# Fitting a nanobody to a mixed hydrophobic and charged site

This site on the zebrafish UPF0764 protein C16orf89 homolog combines exposed hydrophobic side chains, charged groups and loop backbone. A nanobody has to cover the greasy parts while satisfying the polar groups it cuts off from water. All structures and binding effects here are computed estimates that only experiments could confirm.

Target sequence: DVIDNILMSLSKGITYFDMQGSNINLDGVVGYIILQAQLREATRTWPHSDFLSLSQRAAAISMLKRLSKSLSTAASTLQETDPKYFKEFEPILDSSFWSLPGEWSSTDPSLVYTSVRAMECYDEHMSDKCMTFLLGTWKDNGTPCIVTKTCRDTMTQFGCPHYSLSHQLLYFMIGTMKGCSKMLKGDLRLSRVNITVGHYKRIFCSNMMKSNQDIFKNSLTGQMQDIFIENILLCGLVGFSDFYKLDWLQSILTWQDQEAGCFGKEEDISHIFEEFLDAPHKRVKRREKTLTDGCSSHMTGVAVSALGGFLNFYLSEQDITKRPII

Starting nanobody: DVQLVESGGGLVQPGGSLRLSCAASGFTFSRYAVGWFRQAPGKEREFIGAISGSGDDTYYAVSEKGRFTISRDNSKNTLYLQMNSLRPEDTAVYYCAASFGLPFYEDSSYDYWGQGTLVTVSS

Predicted complex (target, then binder):
Amino acid sequence: DVIDNILMSLSKGITYFDMQGSNINLDGVVGYIILQAQLREATRTWPHSDFLSLSQRAAAISMLKRLSKSLSTAASTLQETDPKYFKEFEPILDSSFWSLPGEWSSTDPSLVYTSVRAMECYDEHMSDKCMTFLLGTWKDNGTPCIVTKTCRDTMTQFGCPHYSLSHQLLYFMIGTMKGCSKMLKGDLRLSRVNITVGHYKRIFCSNMMKSNQDIFKNSLTGQMQDIFIENILLCGLVGFSDFYKLDWLQSILTWQDQEAGCFGKEEDISHIFEEFLDAPHKRVKRREKTLTDGCSSHMTGVAVSALGGFLNFYLSEQDITKRPII
Amino acid sequence: DVQLVESGGGLVQPGGSLRLSCAASGFTFSRYAVGWFRQAPGKEREFIGAISGSGDDTYYAVSEKGRFTISRDNSKNTLYLQMNSLRPEDTAVYYCAASFGLPFYEDSSYDYWGQGTLVTVSS
């Protein structure tokens, strides 16, 4: 049962968080915050068609209770260990910040870029700064929903790869969830086309879909697994259900460390590869933290929240309504 | 064998309406974003608007303040431009075009072009 496999994986991921949550950085904790929102919604809307469904819902409720307790401890630890970053991003450390999709949509291959840059378009410092302007955390008592020209130009440019692309989507997601949709509407300088927030989200996710299709076709290396999962997480949260593919789910499940419950665990030569990957080819740094057990904080976070998205998708799918009434 | 053929142009009075069609053949129409451009005498070609392959998203030049509507019918391989409240400055040759990808508001991003249809707005 697909639902059972997802729940088993999530239970292992929550057990990992119970044990290691104090060591997981903010980016990883956000993944568990999103999972909290997803489990809350799943348990609220769970279909009640048979005993298996009731058993599954009970397991999800139990997991939600465990996760909620561990998250309060992890948030306190982040405030102590990384107070500046915590203050800047505290609003997204609340599960009520994250809106879940009310309806499903599809990406559109006609919206892919004709060319994609070889290097990331900007670094994480730029994207963080732009997000703090939306959140109002760029200074003490800052005004939210500030969209500077630099940020508008950066976050609307086409052709960005990998993490700069996914962070463009995240910028618009955070802006929408914060209530900045009116301020996010803007006129482009030259060409003067009226492009809405919804248009940008579909354009970015159509390109994230193309990227994931290419990654899946050409072999999933450890380095590409993280962005592959992030694309599923973010575009699934926007409501693009064509990311919820069974073979993609099955691949993600195989990447989980069965003993630890985390993701992104690497071999003994990972230090050498990380040093090589930190060379001048990394323009937009992933917010990566490798824990002492070898697990990736970021990949674990995006994996559990992507799996939460799969859970909600399969629960909402029409096939559940075909079950006989008991 | 790719063809885009515009039709529906002609003479219309100010304040009138006109519907242009663009018939596509020789390619899988639904896989392309398609758009409308126009070129007035002595001026550069300008973007009017575009519609995604699925038809779910339409894009309009900011200068088009709700007078024009773009639609497509993928079962008929046809793109449409409904023009209302026409003005003499709308007089131009109107072109349809198909793009393999973004950006869709620049002519350099369009692979296939029609021959154009003349729209004249005068009393």
């Amino acid at each position: 049962d697909v639902i059972d496999n997802i729940l088993m994986s999530l239970s292992k991921g929550i057990t990992y968080f119970d044990m290691q949550g104090s060591n997981i950085n903010l980016d990883g904790v956000v993944g568990y915050i999103i999972l909290q929102a997803q489990l809350r919604e799943a348990t609220r809307t769970w279909p009640h068609s048979d005993f298996l469904s009731l058993s599954q819902r009970a397991a999800a409720i139990s997991m939600l209770k465990r996760l909620s307790k561990s998250l309060s401890t992890a948030a306190s630890t982040l405030q102590e260990t990384d107070p500046k970053y915590f203050k800047e991003f505290e609003p997204i450390l609340d599960s009520s910040f994250w809106s879940l999709p009310g309806e499903w949509s599809s990406t559109d291959p006609s919206l892919v870029y004709t060319s994609v840059r070889a290097m990331e378009c900007y670094d994480e410092h730029m994207s963080d700064k732009c997000m703090t302007f939306l959140l109002g955390t760029w200074k003490d008592n800052g005004t939210p929903c500030i969209v500077t020209k630099t940020c508008r130009d950066t976050m609307t440019q086409f052709g960005c790869p990998h993490y700069s692309l996914s962070h463009q989507l995240l910028y618009f997601m955070i802006g929408t969830m914060k209530g900045c949709s009116k301020m996010l509407k803007g006129d482009l300088r030259l060409s003067r086309v009226n492009i809405t927030v919804g248009h940008y989200k579909r354009i970015f996710c159509s390109n994230m879909m193309k990227s994931n299709q290419d990654i899946f076709k050409n072999s999933l290396t450890g380095q590409m697994q993280d962005i592959f999962i992030e694309n599923i997480l973010l575009c699934g949260l926007v409501g693009f259900s064509d990311f919820y593919k069974l073979d993609w789910l099955q691949s993600i499940l195989t990447w989980q460390d069965q003993e630890a419950g985390c993701f992104g665990k690497e071999e003994d030569i990972s230090h050498i590869f990380e040093e090589f990957l930190d060379a001048p080819h990394k323009r937009v740094k992933r917010r990566e933290k490798t824990l002492t057990d070898g697990c990736s904080s970021h990949m674990t976070g995006v994996a559990v929240s992507a799996l939460g998205g799969f859970l909600n998708f399969y629960l909402s799918e029409q096939d559940i309504t075909k079950r006989p009434i008991i | 064998d790719v063809q885009l053929v515009e039709s529906g142009g002609g003479l219309v009075q100010p304040g009138g309406s006109l519907r242009l069609s663009c018939a596509a053949s020789g390619f899988t129409f639904s896989r392309y974003a398609v758009g409308w451009f126009r070129q007035a005498p002595g001026k550069e070609r300008e973007f009017i608007g575009a519609i995604s392959g699925s038809g779910d998203d339409t894009y309009y030049a900011v200068s088009e303040k709700g007078r024009f509507t773009i639609s497509r019918d993928n079962s008929k391989n046809t793109l449409y431009l409904q023009m209302n409240s026409l003005r003499p400055e709308d007089t131009a040759v109107y072109y349809c075009a198909a793009s393999f990808g973004l950006p869709f508001y620049e002519d350099s991003s369009y692979d296939y072009w029609g021959q154009g249809t003349l729209v004249t707005v005068s009393s």

Numbering runs sequentially along each chain, without an antibody scheme. Each variant is built on and compared with the current lead, initially the starting nanobody.

## Y59W

Binder Y59, in CDR2, rests against target L111 and H199. With tryptophan here, predicted affinity decreases sharply. The larger ring keeps target L111 but leaves H199 for V193 and I195, while binder L102 loses its hydrogen bonds to target T114. The bulk probably shifts how the nanobody sits, and the edit is dropped.

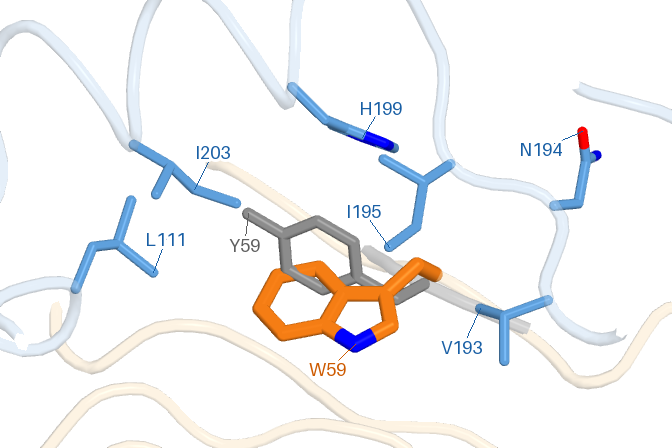
Y59W near target L111, V193, I195 and H199, with the old side chain gray, the new one orange and target residues blue. In every panel, a dashed line is a polar contact in that particular model; the description keeps to bonds found in a majority of the models.

## L102W

Binder L102, in CDR3, contacts target L111, Y113, F158 and I203, and its backbone hydrogen-bonds to V112 and T114. The edit is computed to be favorable and gives the new lead. Tryptophan retains those contacts and reaches target I195, while binder F104 settles against target S110 and L111. The indole likely fills this hydrophobic patch more completely.

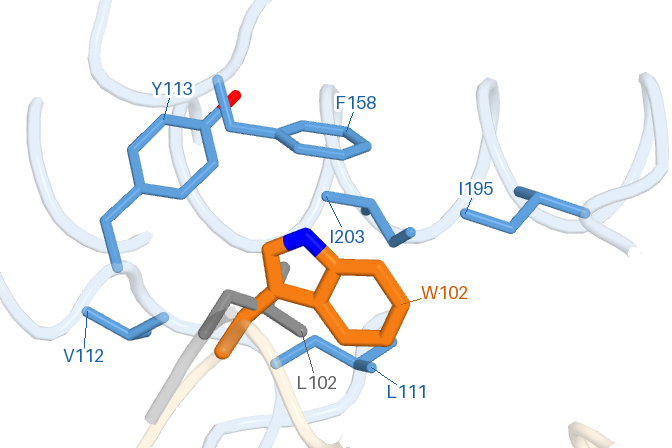
L102W among target L111, Y113, F158, I195 and I203.

## D57S, Y59F and V62D

In CDR2, D57 lies against target H199 and forms a salt bridge with R202, while Y59 now leans on target H199. Framework V62 contacts target R192, V193 and N194. This variant scores below the current lead and is set aside.

S57 hydrogen-bonds to target R202, and F59 contacts target L111, H199 and I203. D62 keeps a backbone bond to target R192 but loses valine's packing. Either that loss or the missing salt bridge could be responsible.

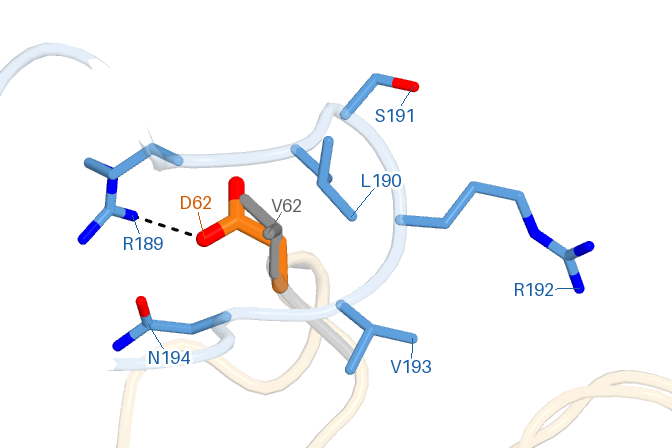
V62D beside target R192, V193 and N194.

## D57S and Y59F

The same CDR2 edits, facing target H199 and R202, now come with V62 intact. Predicted affinity is essentially unchanged, so the lead stays. F59 again contacts target L111, H199 and I203, while S57 only grazes the surface. Comparison with the previous variant points to V62D as harmful, probably because aspartate cannot replace valine's nonpolar contact.

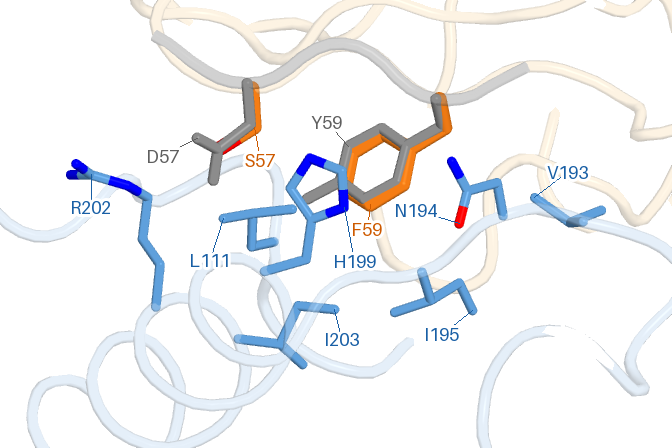
Y59F and D57S near target L111, H199, R202 and I203.

## D57S and Y105W

Binder D57 pairs with target R202, and Y105 in CDR3 sits on target V193. The variant is far inferior by the score and is discarded. No reliable bound arrangement emerges, so contacts cannot explain the result or assign it to either edit.

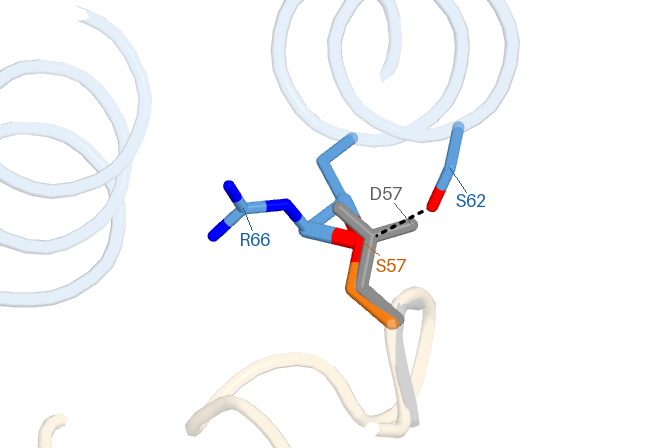
D57S near target S62 and R66, with the old binder overlaid on the new pose.

## R31F

Binder R31, in CDR1, only brushes target S110. Phenylalanine scores about level with the current lead and is not kept. Its ring lies against target P109, a contact that may be too peripheral to matter.

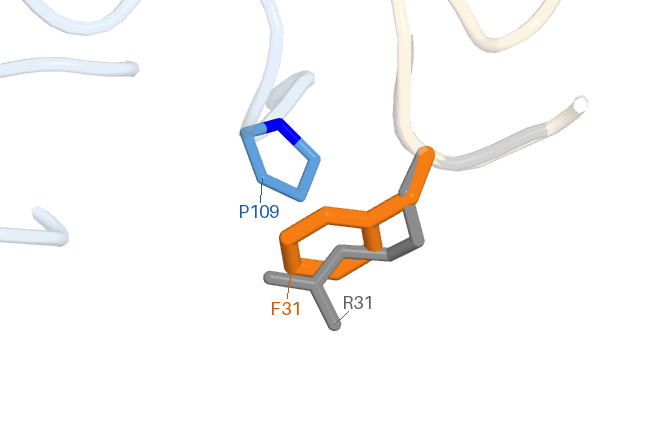
R31F beside target P109.

## Y59F

Binder Y59, resting on target H199, loses its hydroxyl with no accompanying edit. Predicted affinity increases, and Y59F joins L102W in the lead.

F59 contacts target L111 and I203 as well as H199, although binder D57 now lies near the like-charged target D108. Without the hydroxyl, the ring probably fits better among nonpolar neighbors. Since Y59F with D57S brings no gain, serine appears to cancel the benefit, plausibly by removing the salt bridge.

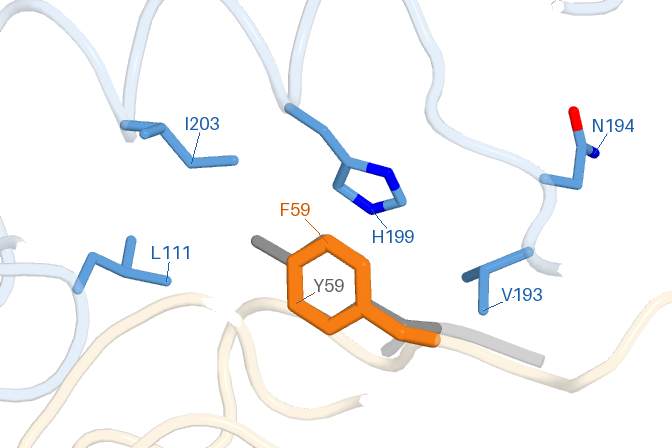
Y59F among target L111, H199 and I203.

## D57S, F100Y and S109Y

Binder D57 pairs with target R202 near D108. In CDR3, F100 lies on target T114, which binder S109 just skims. Together, the edits are expected to hurt slightly, and none is kept.

S57 hydrogen-bonds to target R202, and binder D56 takes over the salt bridge. Y100 only grazes target P109 and S110, and Y109 finds no lasting partner. Lost packing may outweigh the relief from charge repulsion.

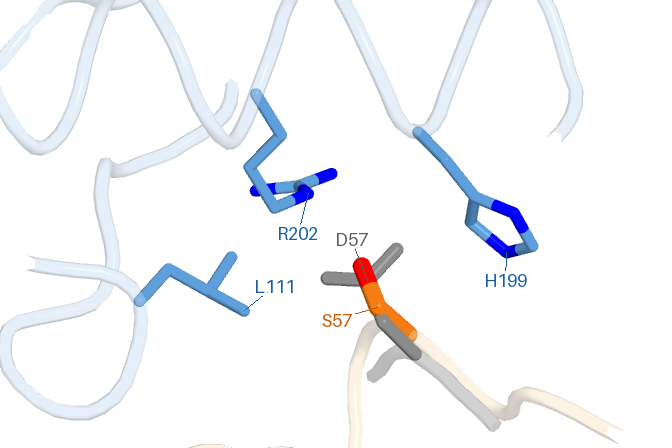
D57S near target L111, H199 and R202.

## R31W, D57S and F100Y

In the current lead, R31 brushes target S110, D57 pairs with target R202, and F100 covers target T114. This combination scores slightly below the lead, which stands. W31 and Y100 make only glancing contacts, and S57 offers a hydrogen bond in place of the salt bridge. The new rings seem to add little to offset the losses.

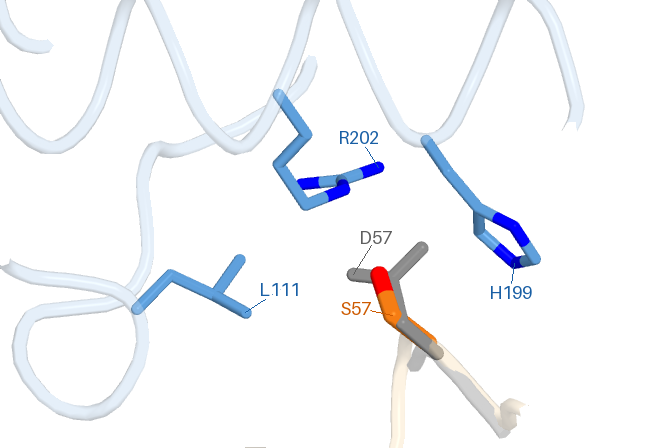
D57S with target L111, H199 and R202.

## R31S, T58K and F100T

Binder R31 skims target S110, the backbone of T58 in CDR2 bonds to target H199, and F100 contacts target T114. The computed effect is neutral, leaving the lead in place. K58 keeps the backbone bond, S31 stays marginal and T100 touches the target only lightly. The ring at binder position 100 therefore looks dispensable, at least in this combination.

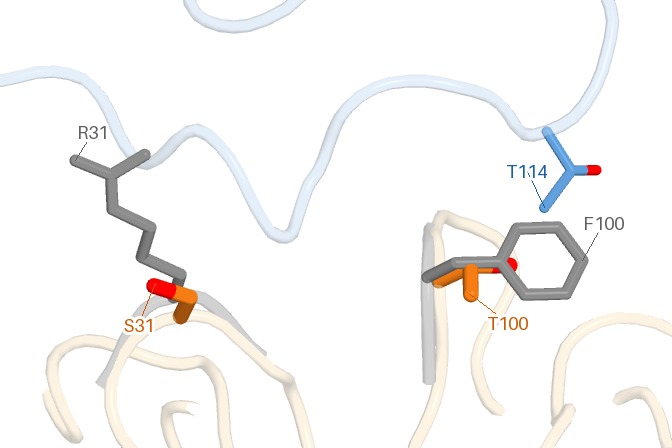
F100T and R31S, shown with target T114.

## D57S, V62I and F100Y

Binder D57 pairs with target R202, V62 rests on target R192 and V193, and F100 meets target T114. Predicted affinity hardly moves, and the edits are not retained.

I62 preserves the backbone bond to target R192 and extends its packing to N194. S57 hydrogen-bonds to target R202, while Y100 scarcely reaches the target. Isoleucine may offset small losses elsewhere, though its effect is not isolated.

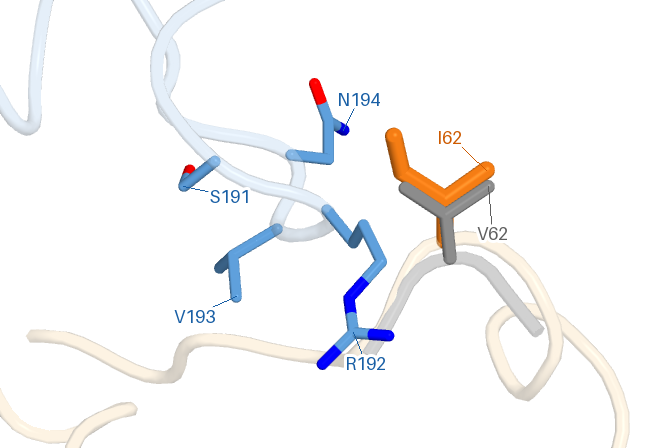
V62I beside target S191, R192, V193 and N194.

## R31S, A98K, F100T and D107E

Binder R31 grazes target S110 and F100 lies on target T114, while A98 and D107 in CDR3 have no stable target contact. The variant is slightly superior by the score, so all four edits enter the lead.

S31 and T100 make faint contacts, and K98 and E107 make none that persist. The contacts do not explain this small gain, and no single edit can take the credit.

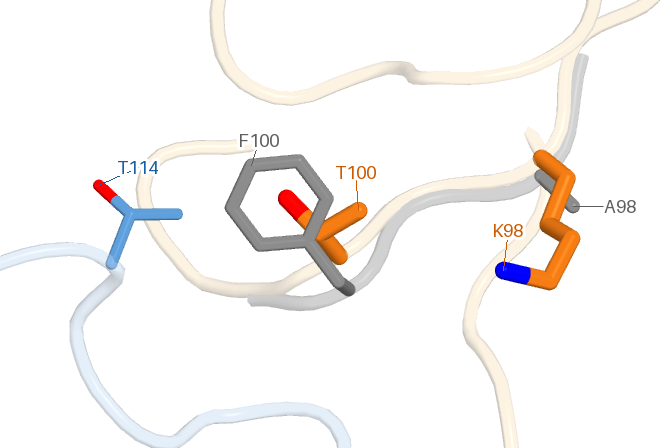
F100T and A98K, shown with target T114.

## D57E

Binder D57 contacts target H199 and R202, close to D108. The longer acid scores about the same, so aspartate stays. E57 keeps the salt bridge, hydrogen-bonds to target H199 and avoids D108, and binder D56 also pairs with target R202. However, binder S54 and T58 lose backbone hydrogen bonds, and F59 loses target I203. The gains and losses apparently balance.

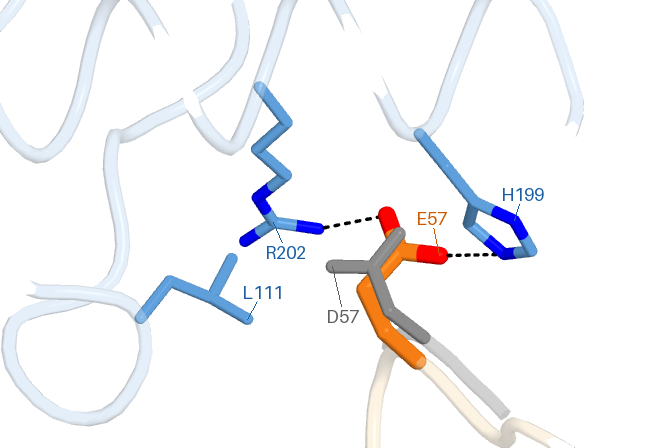
D57E near target L111, H199 and R202.

## G101L and Y105W

In CDR3, G101 lightly touches target S110, V112 and T114, and Y105 rests on target V193. The pair is computed to be unfavorable and is dropped.

W105 spreads across target F158, V193 and I195, while L101 adds little. Meanwhile, binder F47 loses target V193, V62 loses target N194, and W102 loses its backbone bond to target V112. The added bulk probably displaces neighboring contacts, though either edit could be the cause.

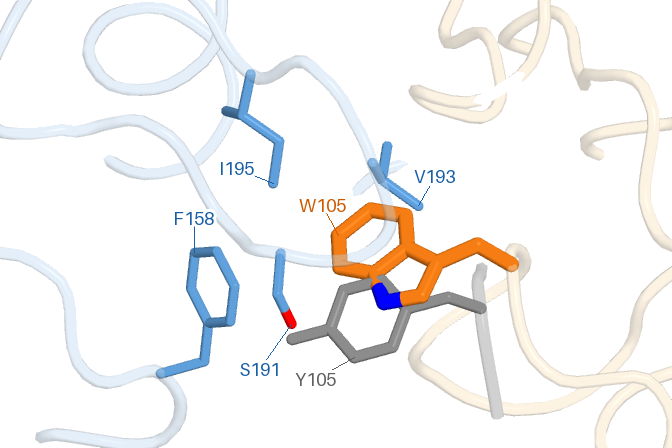
Y105W among target F158, S191, V193 and I195.

## The resulting design

The best design carries R31S, Y59F, A98K, F100T, L102W and D107E. It scores far above the starting nanobody, and its interface is predicted with confidence.

Final sequence: DVQLVESGGGLVQPGGSLRLSCAASGFTFSSYAVGWFRQAPGKEREFIGAISGSGDDTFYAVSEKGRFTISRDNSKNTLYLQMNSLRPEDTAVYYCAKSTGWPFYEESSYDYWGQGTLVTVSS

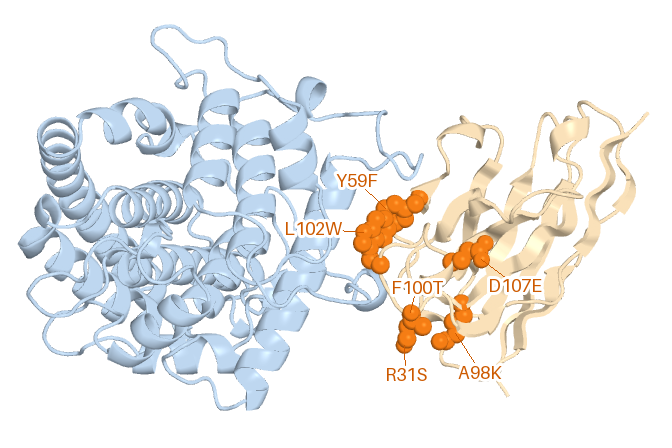
The final complex, with the target pale blue, the binder pale orange and the changed side chains as orange spheres.

## What the predictions favor

The clearest predicted gains come from matching aromatic rings to the hydrophobic surface around target L111 and I203. Binder position 102 favors tryptophan over leucine, whereas position 59 favors phenylalanine over both tyrosine and tryptophan.

Around that core, the models favor an acid at binder position 57, facing target R202, and valine or perhaps isoleucine at 62. They also retain binder F47 and Y105 against target V193, and binder F104 against target S110 and L111. Hydrogen bonds from binder residues 52 to 54, 58, 60, 62 and 102 complete the interface, many of them through the backbone.

The predictions argue against tryptophan at binder position 59, aspartate at 62, serine at 57, and enlarging 101 and 105 together. Aromatics at 31 show no benefit. Extra bulk is expected to help where it fills hydrophobic space and leaves the surrounding backbone hydrogen bonds intact.